# Mutating a minibinder against ribosomal protein uL23

The target is the archaeal large ribosomal subunit protein uL23.

Target sequence: MDPTEVIIRPVSSESALDRLERENKLTFIVSSKANKQIIKEAFEKLYGVKVKSVNTCITTSGEKKAIIRLEKEYSASELATKIGLL

Starting binder: DEYEEKFEEVLAERAAYFRALAYKEFKELVKELKDEFNYVKENYKGSPGYERRKRRLLRRARRLLRFAKKVKDPKFAELAKEVEELIKQIQ

Folding the sequences together gives this model.
């Protein structure tokens, strides 16, 4: 699966921003067909970082949301700037 | 090498799209903060919990301001000004 088809768009809700600031996490809408391992691999390939963990849930609109924690060597805030989110 | 150039173009297009989405979401967060402050004023002004609720709003507004200032984009600079004004009103 193409990494850009897996990692669809960011989420900038208040909770997503709080997690970004406090927990080194980025929040994305992802393909409903992707499991946590596929999401991790796609994100690492797409942005050149190492992912420590992925948690997923289904939003009220039926989309799959992934909360992606980066390894300590990588800054989620710096990545957000690089990818255009900030 | 040609794959790298096409990949960079894709990432640039995605970044522009992400910026537009972020702007829309930040505008909504500013509106939500303004609405919440009005609600708190109407329902808690004069009560023991009023100052605590204002402090929570300030923390939320200051976080949004920090993020809006990080974005190097004139639209976000305008949002930052709106948030600064809101902070003054809450204080």
């Amino acid at each position: 699966m193409d990494p850009t088809e897996v990692i669809i768009r960011p989420v900038s809700s208040e909770s997503a921003l709080d997690r970004l600031e406090r927990e080194n996490k980025l929040t994305f809408i992802v393909s409903s067909k992707a499991n946590k391992q596929i999401i991790k691999e796609a994100f690492e390939k797409l942005y050149g970082v190492k992912v420590k963990s992925v948690n997923t849930c289904i939003t009220t609109s039926g989309e799959k949301k992934a909360i992606i924690r980066l390894e300590k060597e990588y800054s989620a805030s710096e990545l957000a700037t690089k990818i255009g989110l900030l | 090498d040609e794959y790298e150039e096409k990949f960079e173009e894709v990432l640039a297009e995605r970044a522009a799209y992400f910026r537009a989405l972020a702007y829309k979401e930040f505008k909504e967060l500013v509106k939500e903060l303004k609405d919440e402050f009005n609600y708190v004023k109407e329902n808690y002004k004069g009560s023991p919990g009023y100052e605590r609720r204002k402090r929570r709003l300030l923390r939320r507004a200051r976080r949004l301001l920090r993020f809006a200032k990080k974005v190097k984009d004139p639209k976000f600079a305008e949002l930052a000004k709106e948030v600064e004004e809101l902070i003054k009103q809450i204080q």

All structures and binding effects here come from computation, not experiment.

## Candidate 1: R14W and R19F

What happens when two arginines in the binder's first helix become aromatic?

Result: Predicted affinity decreases sharply, and no reliable complex emerges. Arg14 hydrogen-bonds to the backbone of target Thr4 and Ile7, and Arg19 to that of Gly84 and Leu86. Aromatic rings probably cannot reproduce this anchoring. The starting design remains the incumbent.

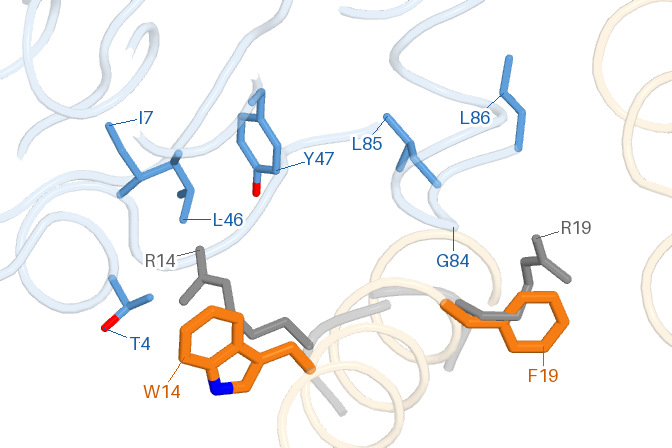
R14W and R19F laid onto the incumbent's pose near target Thr4, Ile7 and Gly84, with old side chains gray, new ones orange and target residues blue. The close-ups each come from a single predicted structure, whose polar contacts are dashed; only those that persist from model to model count as bonds in the text.

## Candidate 2: L64Y and R66A

How does the second helix take one larger and one smaller side chain?

Result: The modelled interface deteriorates badly. Tyr64 gains a hydrogen bond to target Glu14, but Ala66 gives up the salt bridge to Glu21, and binder Phe67 leaves target Leu20. These losses may outweigh the new bond.

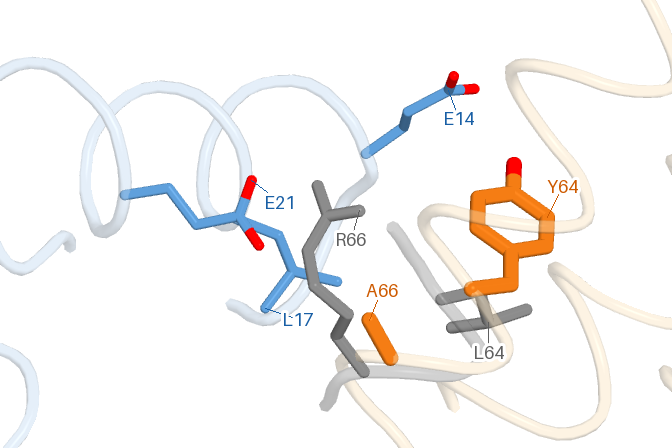
L64Y and R66A beside target Glu14, Leu17 and Glu21.

## Candidate 3: F18I and K70G

What follows from shrinking a side chain in each helix?

Result: Predicted binding is greatly reduced. Phe18 rests against target Arg9, Pro10 and Phe28, whereas Ile18 keeps Pro10 and shifts toward Gly84 and Leu85. Gly70 loses a hydrogen bond to target Ser77. A branched side chain may cover the Phe28 patch less well than a flat ring.

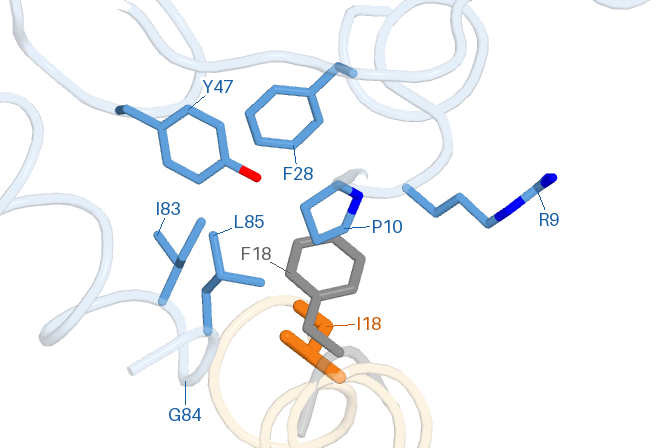
F18I among target Arg9, Pro10, Phe28 and Leu85.

## Candidate 4: D1S and E25D

What do a serine at the N-terminus and a shorter acid in the first helix do?

Result: Predicted affinity increases, making this the incumbent. Asp25 keeps the hydrogen bond to target Ser12's backbone but drops the one to its side chain, while binder Phe18 gains target Ile83. Position 1 makes no lasting contact either way. The shorter acid may let the helix settle better.

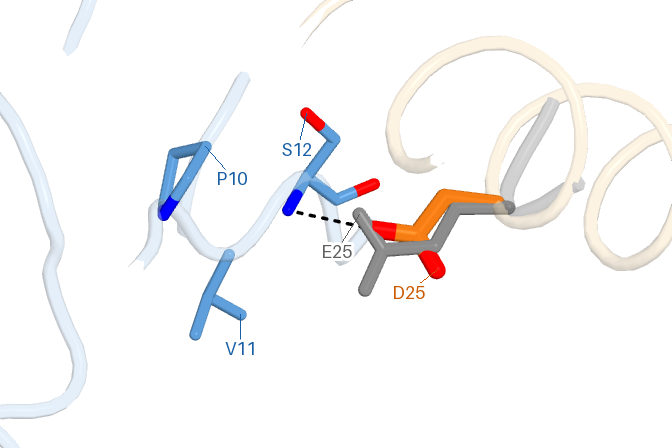
E25D beside target Pro10, Val11 and Ser12.

## Candidate 5: L11Y and F18L

Can the first helix gain a ring at one position and lose one at another?

Result: The binder is far less likely to bind, by the model, which cannot place it with confidence. Leu11 only grazed target Leu46 and Tyr47, while Phe18 engaged Arg9, Pro10, Phe28 and Ile83. Losing that ring is a plausible cause, though Tyr11 may contribute.

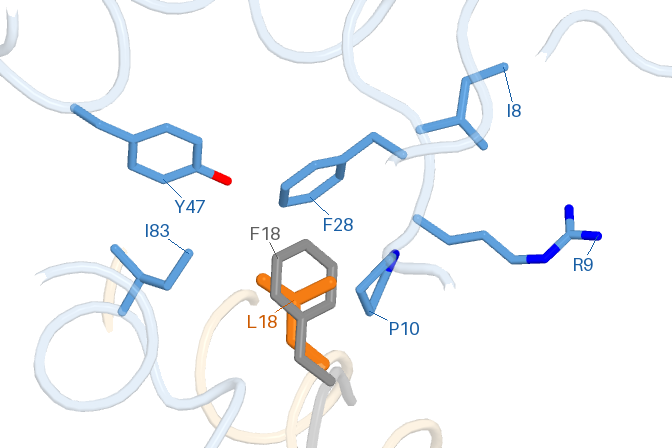
F18L near target Arg9, Pro10, Phe28 and Ile83.

## Candidate 6: F67L and V71L

How does leucine fare in the second helix and the following loop?

Result: The pair is predicted to diminish binding severely. Leu71 meets target Leu86 as valine did, but Leu67 no longer reaches target Leu20, and binder Asp25 loses its bond to target Ser12. These conservative swaps may shift the whole fit.

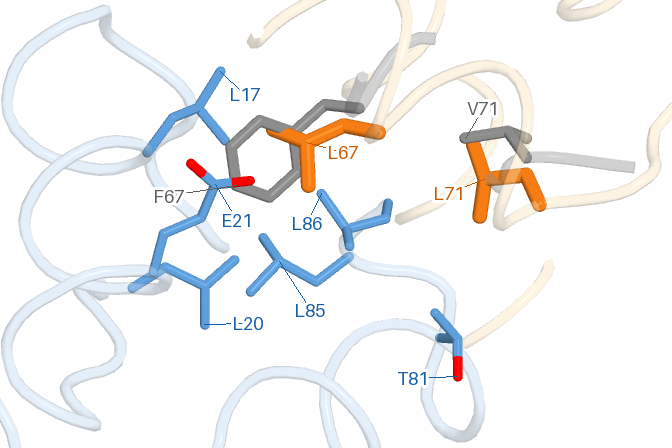
F67L and V71L near target Leu17, Leu20, Glu21 and Leu86.

## Candidate 7: Y17F and F67T

What if position 17 loses its hydroxyl and position 67 its ring?

Result: Predicted binding is reduced. Phe17 loses a faint contact with target Arg9. Thr67 retains target Leu17 but releases Leu20, Glu21 and Leu86, probably because it is too short to span them.

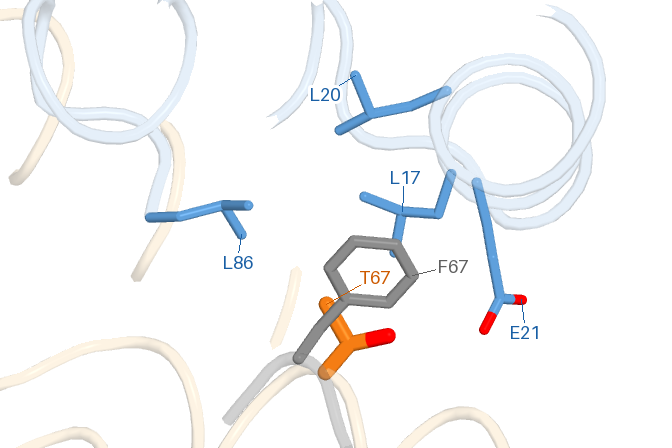
F67T facing target Leu17, Leu20, Glu21 and Leu86.

## Candidate 8: R14N and F26M

How do a short amide and a flexible methionine serve the first helix?

Result: The modelled interface deteriorates. Asn14 is polar but apparently cannot reach the backbone of target Thr4 and Ile7. Met26 keeps target Leu17 while losing Ser12.

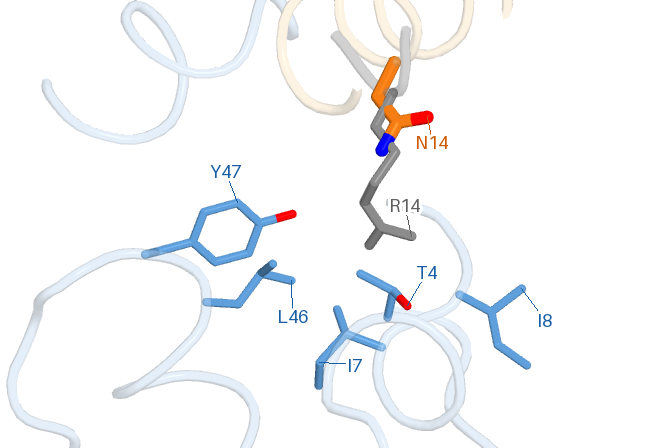
R14N near target Thr4 and Ile7.

## Candidate 9: A15K and L29I

What comes of adding a lysine and rebranching a leucine in the first helix?

Result: Predicted binding is improved, and this candidate becomes the incumbent. Lys15 lies against target Gly84, which alanine only brushed, and Ile29 keeps the contact with Glu14. Binder Phe7 gains target Pro3 and Thr4, and binder Val10 also meets Thr4. The helix seems better seated, though neither mutation can be credited alone.

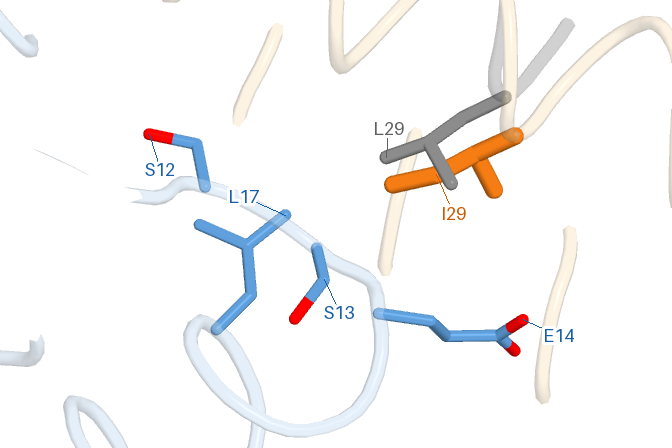
L29I beside target Ser12, Glu14 and Leu17.

## Candidate 10: F7R and K15R

What do two more arginines in the first helix bring?

Result: Predicted binding is essentially unchanged, so the incumbent stays. Arg7 trades contact with target Pro3 and Thr4 for a hydrogen bond to Leu46's backbone. Arg15 bonds to the backbone of target Thr81. The polar gains may offset the lost packing.

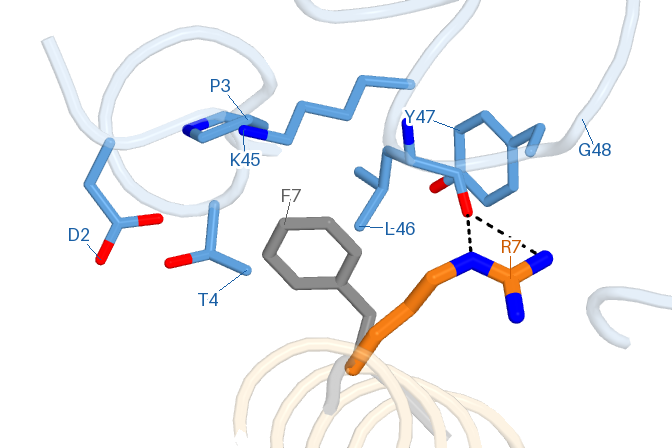
F7R near target Pro3, Thr4 and Leu46.

## Candidate 11: F67R and K70G

What if the second helix gains a positive charge at 67 and loses one at 70?

Result: Predicted affinity holds about level, and the incumbent stands. Arg67 leaves target Leu20 and Leu86 but keeps Leu17 and forms salt bridges with Asp18 and Glu21. Charge pairing may compensate in a way leucine and threonine cannot. Gly70 sacrifices only glancing contacts.

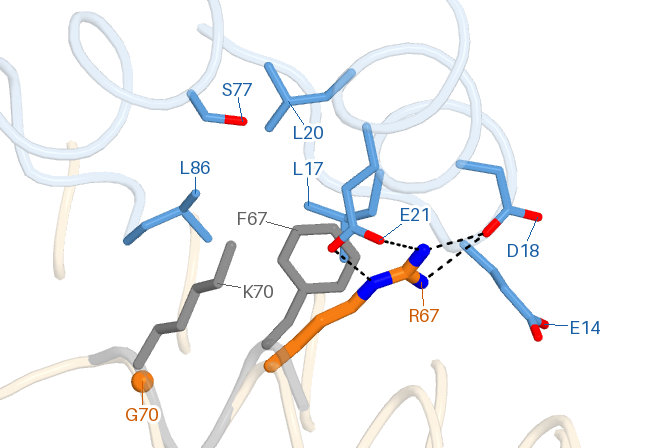
F67R and K70G near target Leu17, Asp18, Glu21 and Ser77.

## Candidate 12: K15W and R60Y

Can aromatics replace a basic residue in each helix?

Result: Predicted affinity decreases steeply, with no dependable binding mode. The mutations remove Lys15, which lay against target Gly84, and Arg60, which paired with Glu14. Bulk or lost charge could be responsible.

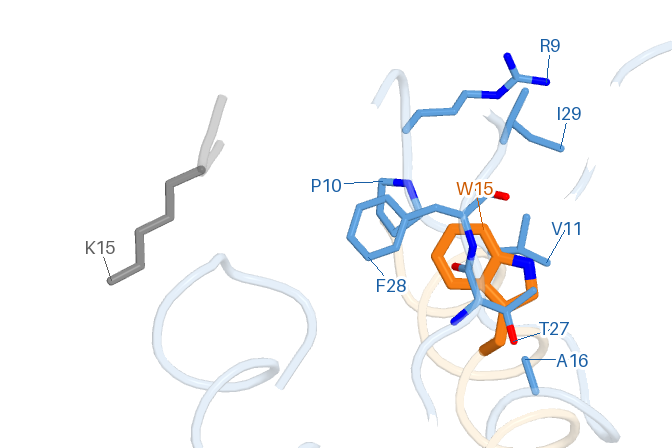
K15W laid onto the incumbent's pose, with target Arg9, Pro10 and Phe28.

## Candidate 13: R14K and L64A

What happens with lysine at 14 and a trimmed side chain at 64?

Result: The model finds this binder less likely to bind. Lys14 keeps the charge but loses the backbone bonds to target Thr4 and Ile7, suggesting that arginine's long, forked hydrogen-bond donor matters. Ala64 loses a light touch on target Leu17.

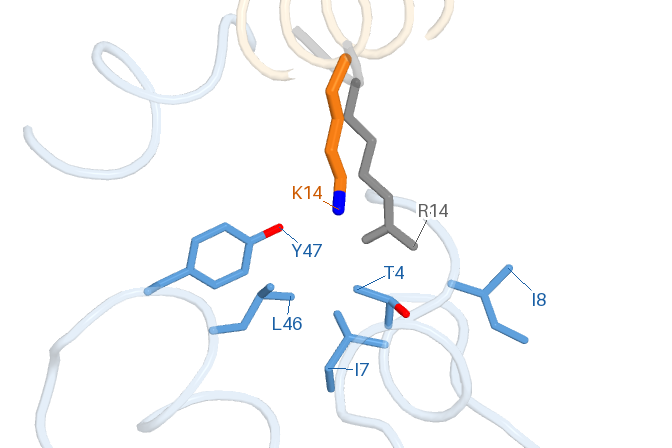
R14K near target Thr4, Ile7, Leu46 and Tyr47.

## Candidate 14: D25V and R63K

How does the binder respond to a hydrophobic residue at 25 and lysine at 63?

Result: The mutations are predicted to diminish binding. Valine's side chain cannot hydrogen-bond to target Ser12. Lys63 keeps the salt bridge to target Asp18 but loses arginine's bridge to Glu14 and its contact with Glu21.

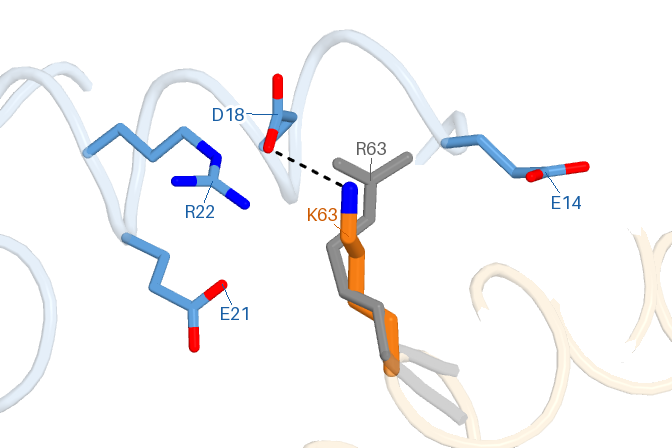
R63K facing target Glu14, Asp18, Glu21 and Arg22.

## Candidate 15: K15R and R19Y

What if the first helix gains an arginine at 15 and gives one up at 19?

Result: Predicted affinity decreases. Arg15 bonds to target Lys82's backbone. Tyr19 holds Gly84 only backbone to backbone, and binder Phe18 loses target Ile83. Since K15R was tolerated in candidate 10, R19Y is the likelier cause.

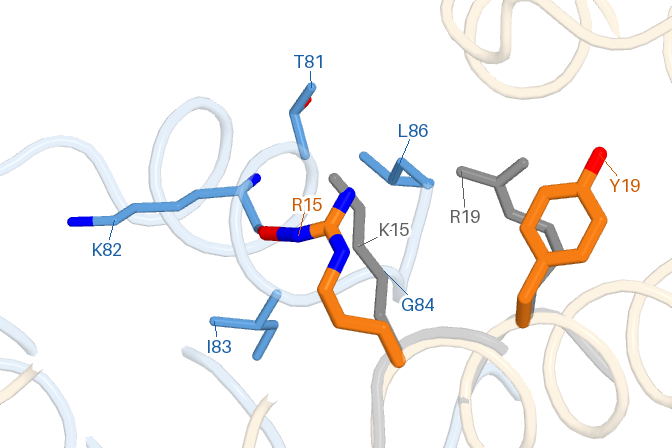
K15R and R19Y beside target Lys82, Ile83 and Gly84.

## Candidate 16: F26W and R60L

What does a more hydrophobic choice in each helix do?

Result: The modelled interface deteriorates. Trp26 keeps target Leu17 and swaps Ser12 for Leu86, while Leu60 touches Glu14 without a salt bridge. Binder Phe7 and Val10 lose target Thr4, so the larger ring may displace the helix.

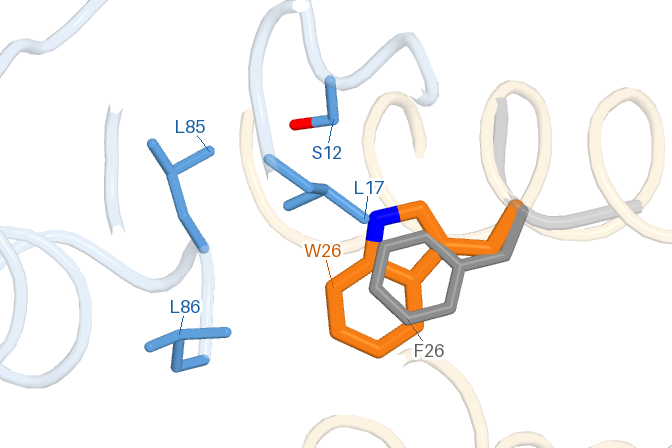
F26W among target Ser12, Leu17 and Leu86.

## Candidate 17: F7Y and R60K

How do close chemical relatives fare at 7 and 60?

Result: Predicted binding hardly moves, leaving the incumbent in place. Tyr7 preserves the contacts with target Pro3, Thr4 and Leu46. Lys60 loses the Glu14 salt bridge, but binder Arg63 gains one to target Glu21, perhaps compensating.

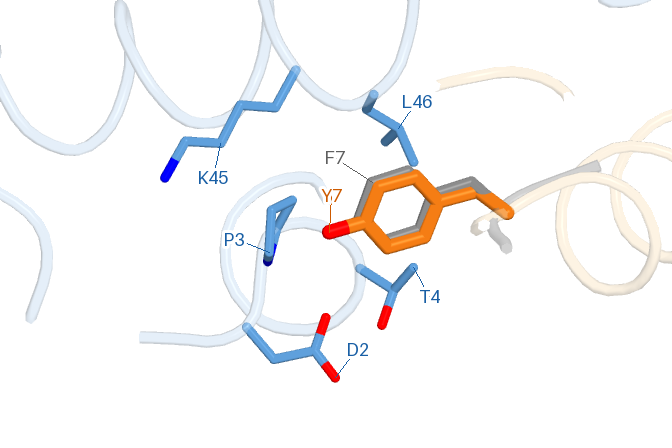
F7Y beside target Pro3, Thr4 and Leu46.

## Candidate 18: K15E and R63K

What follows from reversing the charge at 15 while keeping it at 63?

Result: Predicted binding is reduced. Glu15 moves from target Gly84 to Ile83, where nearby backbone carbonyls may disfavor an acid. Lys63 again pairs only with target Asp18, lacking arginine's spread across the acidic patch.

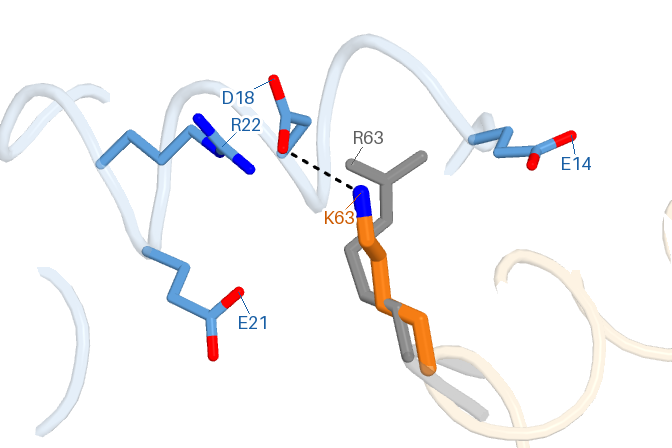
R63K near target Glu14, Asp18 and Glu21.

## Candidate 19: S1Y and E32K

What do an N-terminal ring and a charge reversal in the first helix offer?

Result: By the model, binding is about as likely as before, and the incumbent is kept. Tyr1 reaches target Val49 and Tyr74. Lys32 removes a like-charge pairing with target Glu14, though binder Arg60 loses some contact there. The contacts leave the absence of a gain unexplained.

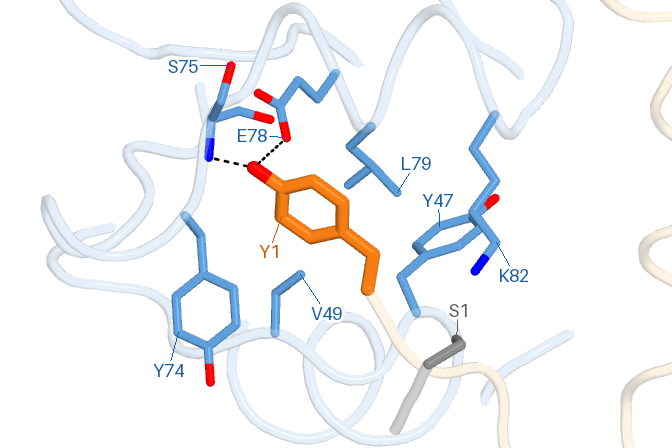
S1Y near target Val49 and Tyr74.

## The overall best design

Candidate 9, carrying D1S, A15K, E25D and L29I, has a confidently modelled interface and far better predicted binding than the start.

Final binder: SEYEEKFEEVLAERKAYFRALAYKDFKEIVKELKDEFNYVKENYKGSPGYERRKRRLLRRARRLLRFAKKVKDPKFAELAKEVEELIKQIQ

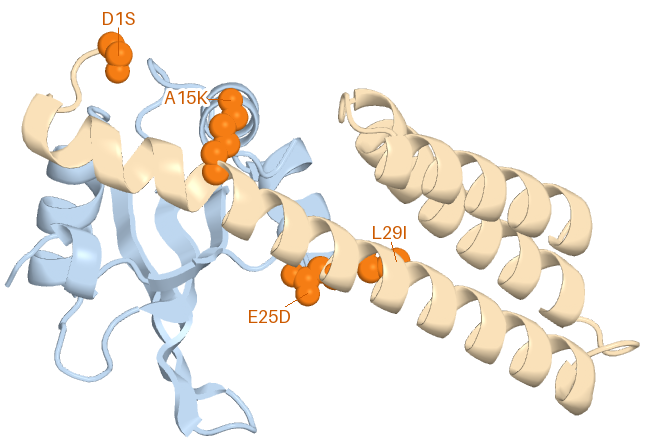
The final complex, target pale blue and binder pale orange, with side chains that differ from the start as orange spheres.

## What uL23 wants from a binder

Because the mutations came in pairs, individual preferences are inferences. In the binder's first helix, the predictions favor arginines at 14 and 19 to grip exposed target backbone, and Phe18 over target Arg9, Pro10 and Phe28. They also favor a basic residue at 15 near target Gly84, Asp25 against target Ser12, and hydrophobic Phe26 and Ile29 toward target Leu17 and Glu14.

In the second helix, they favor positive charge at 60, 63 and 66 facing target Glu14, Asp18 and Glu21, with arginine preferred at 63. Position 67 suits either phenylalanine, covering the target's leucines, or arginine, pairing with its acids. Positions 1 and 7 appear tolerant.

The predictions argue against aromatics replacing the basic anchors, lysine at 14 or 63, aliphatic residues at 18, and leucine or threonine at 67.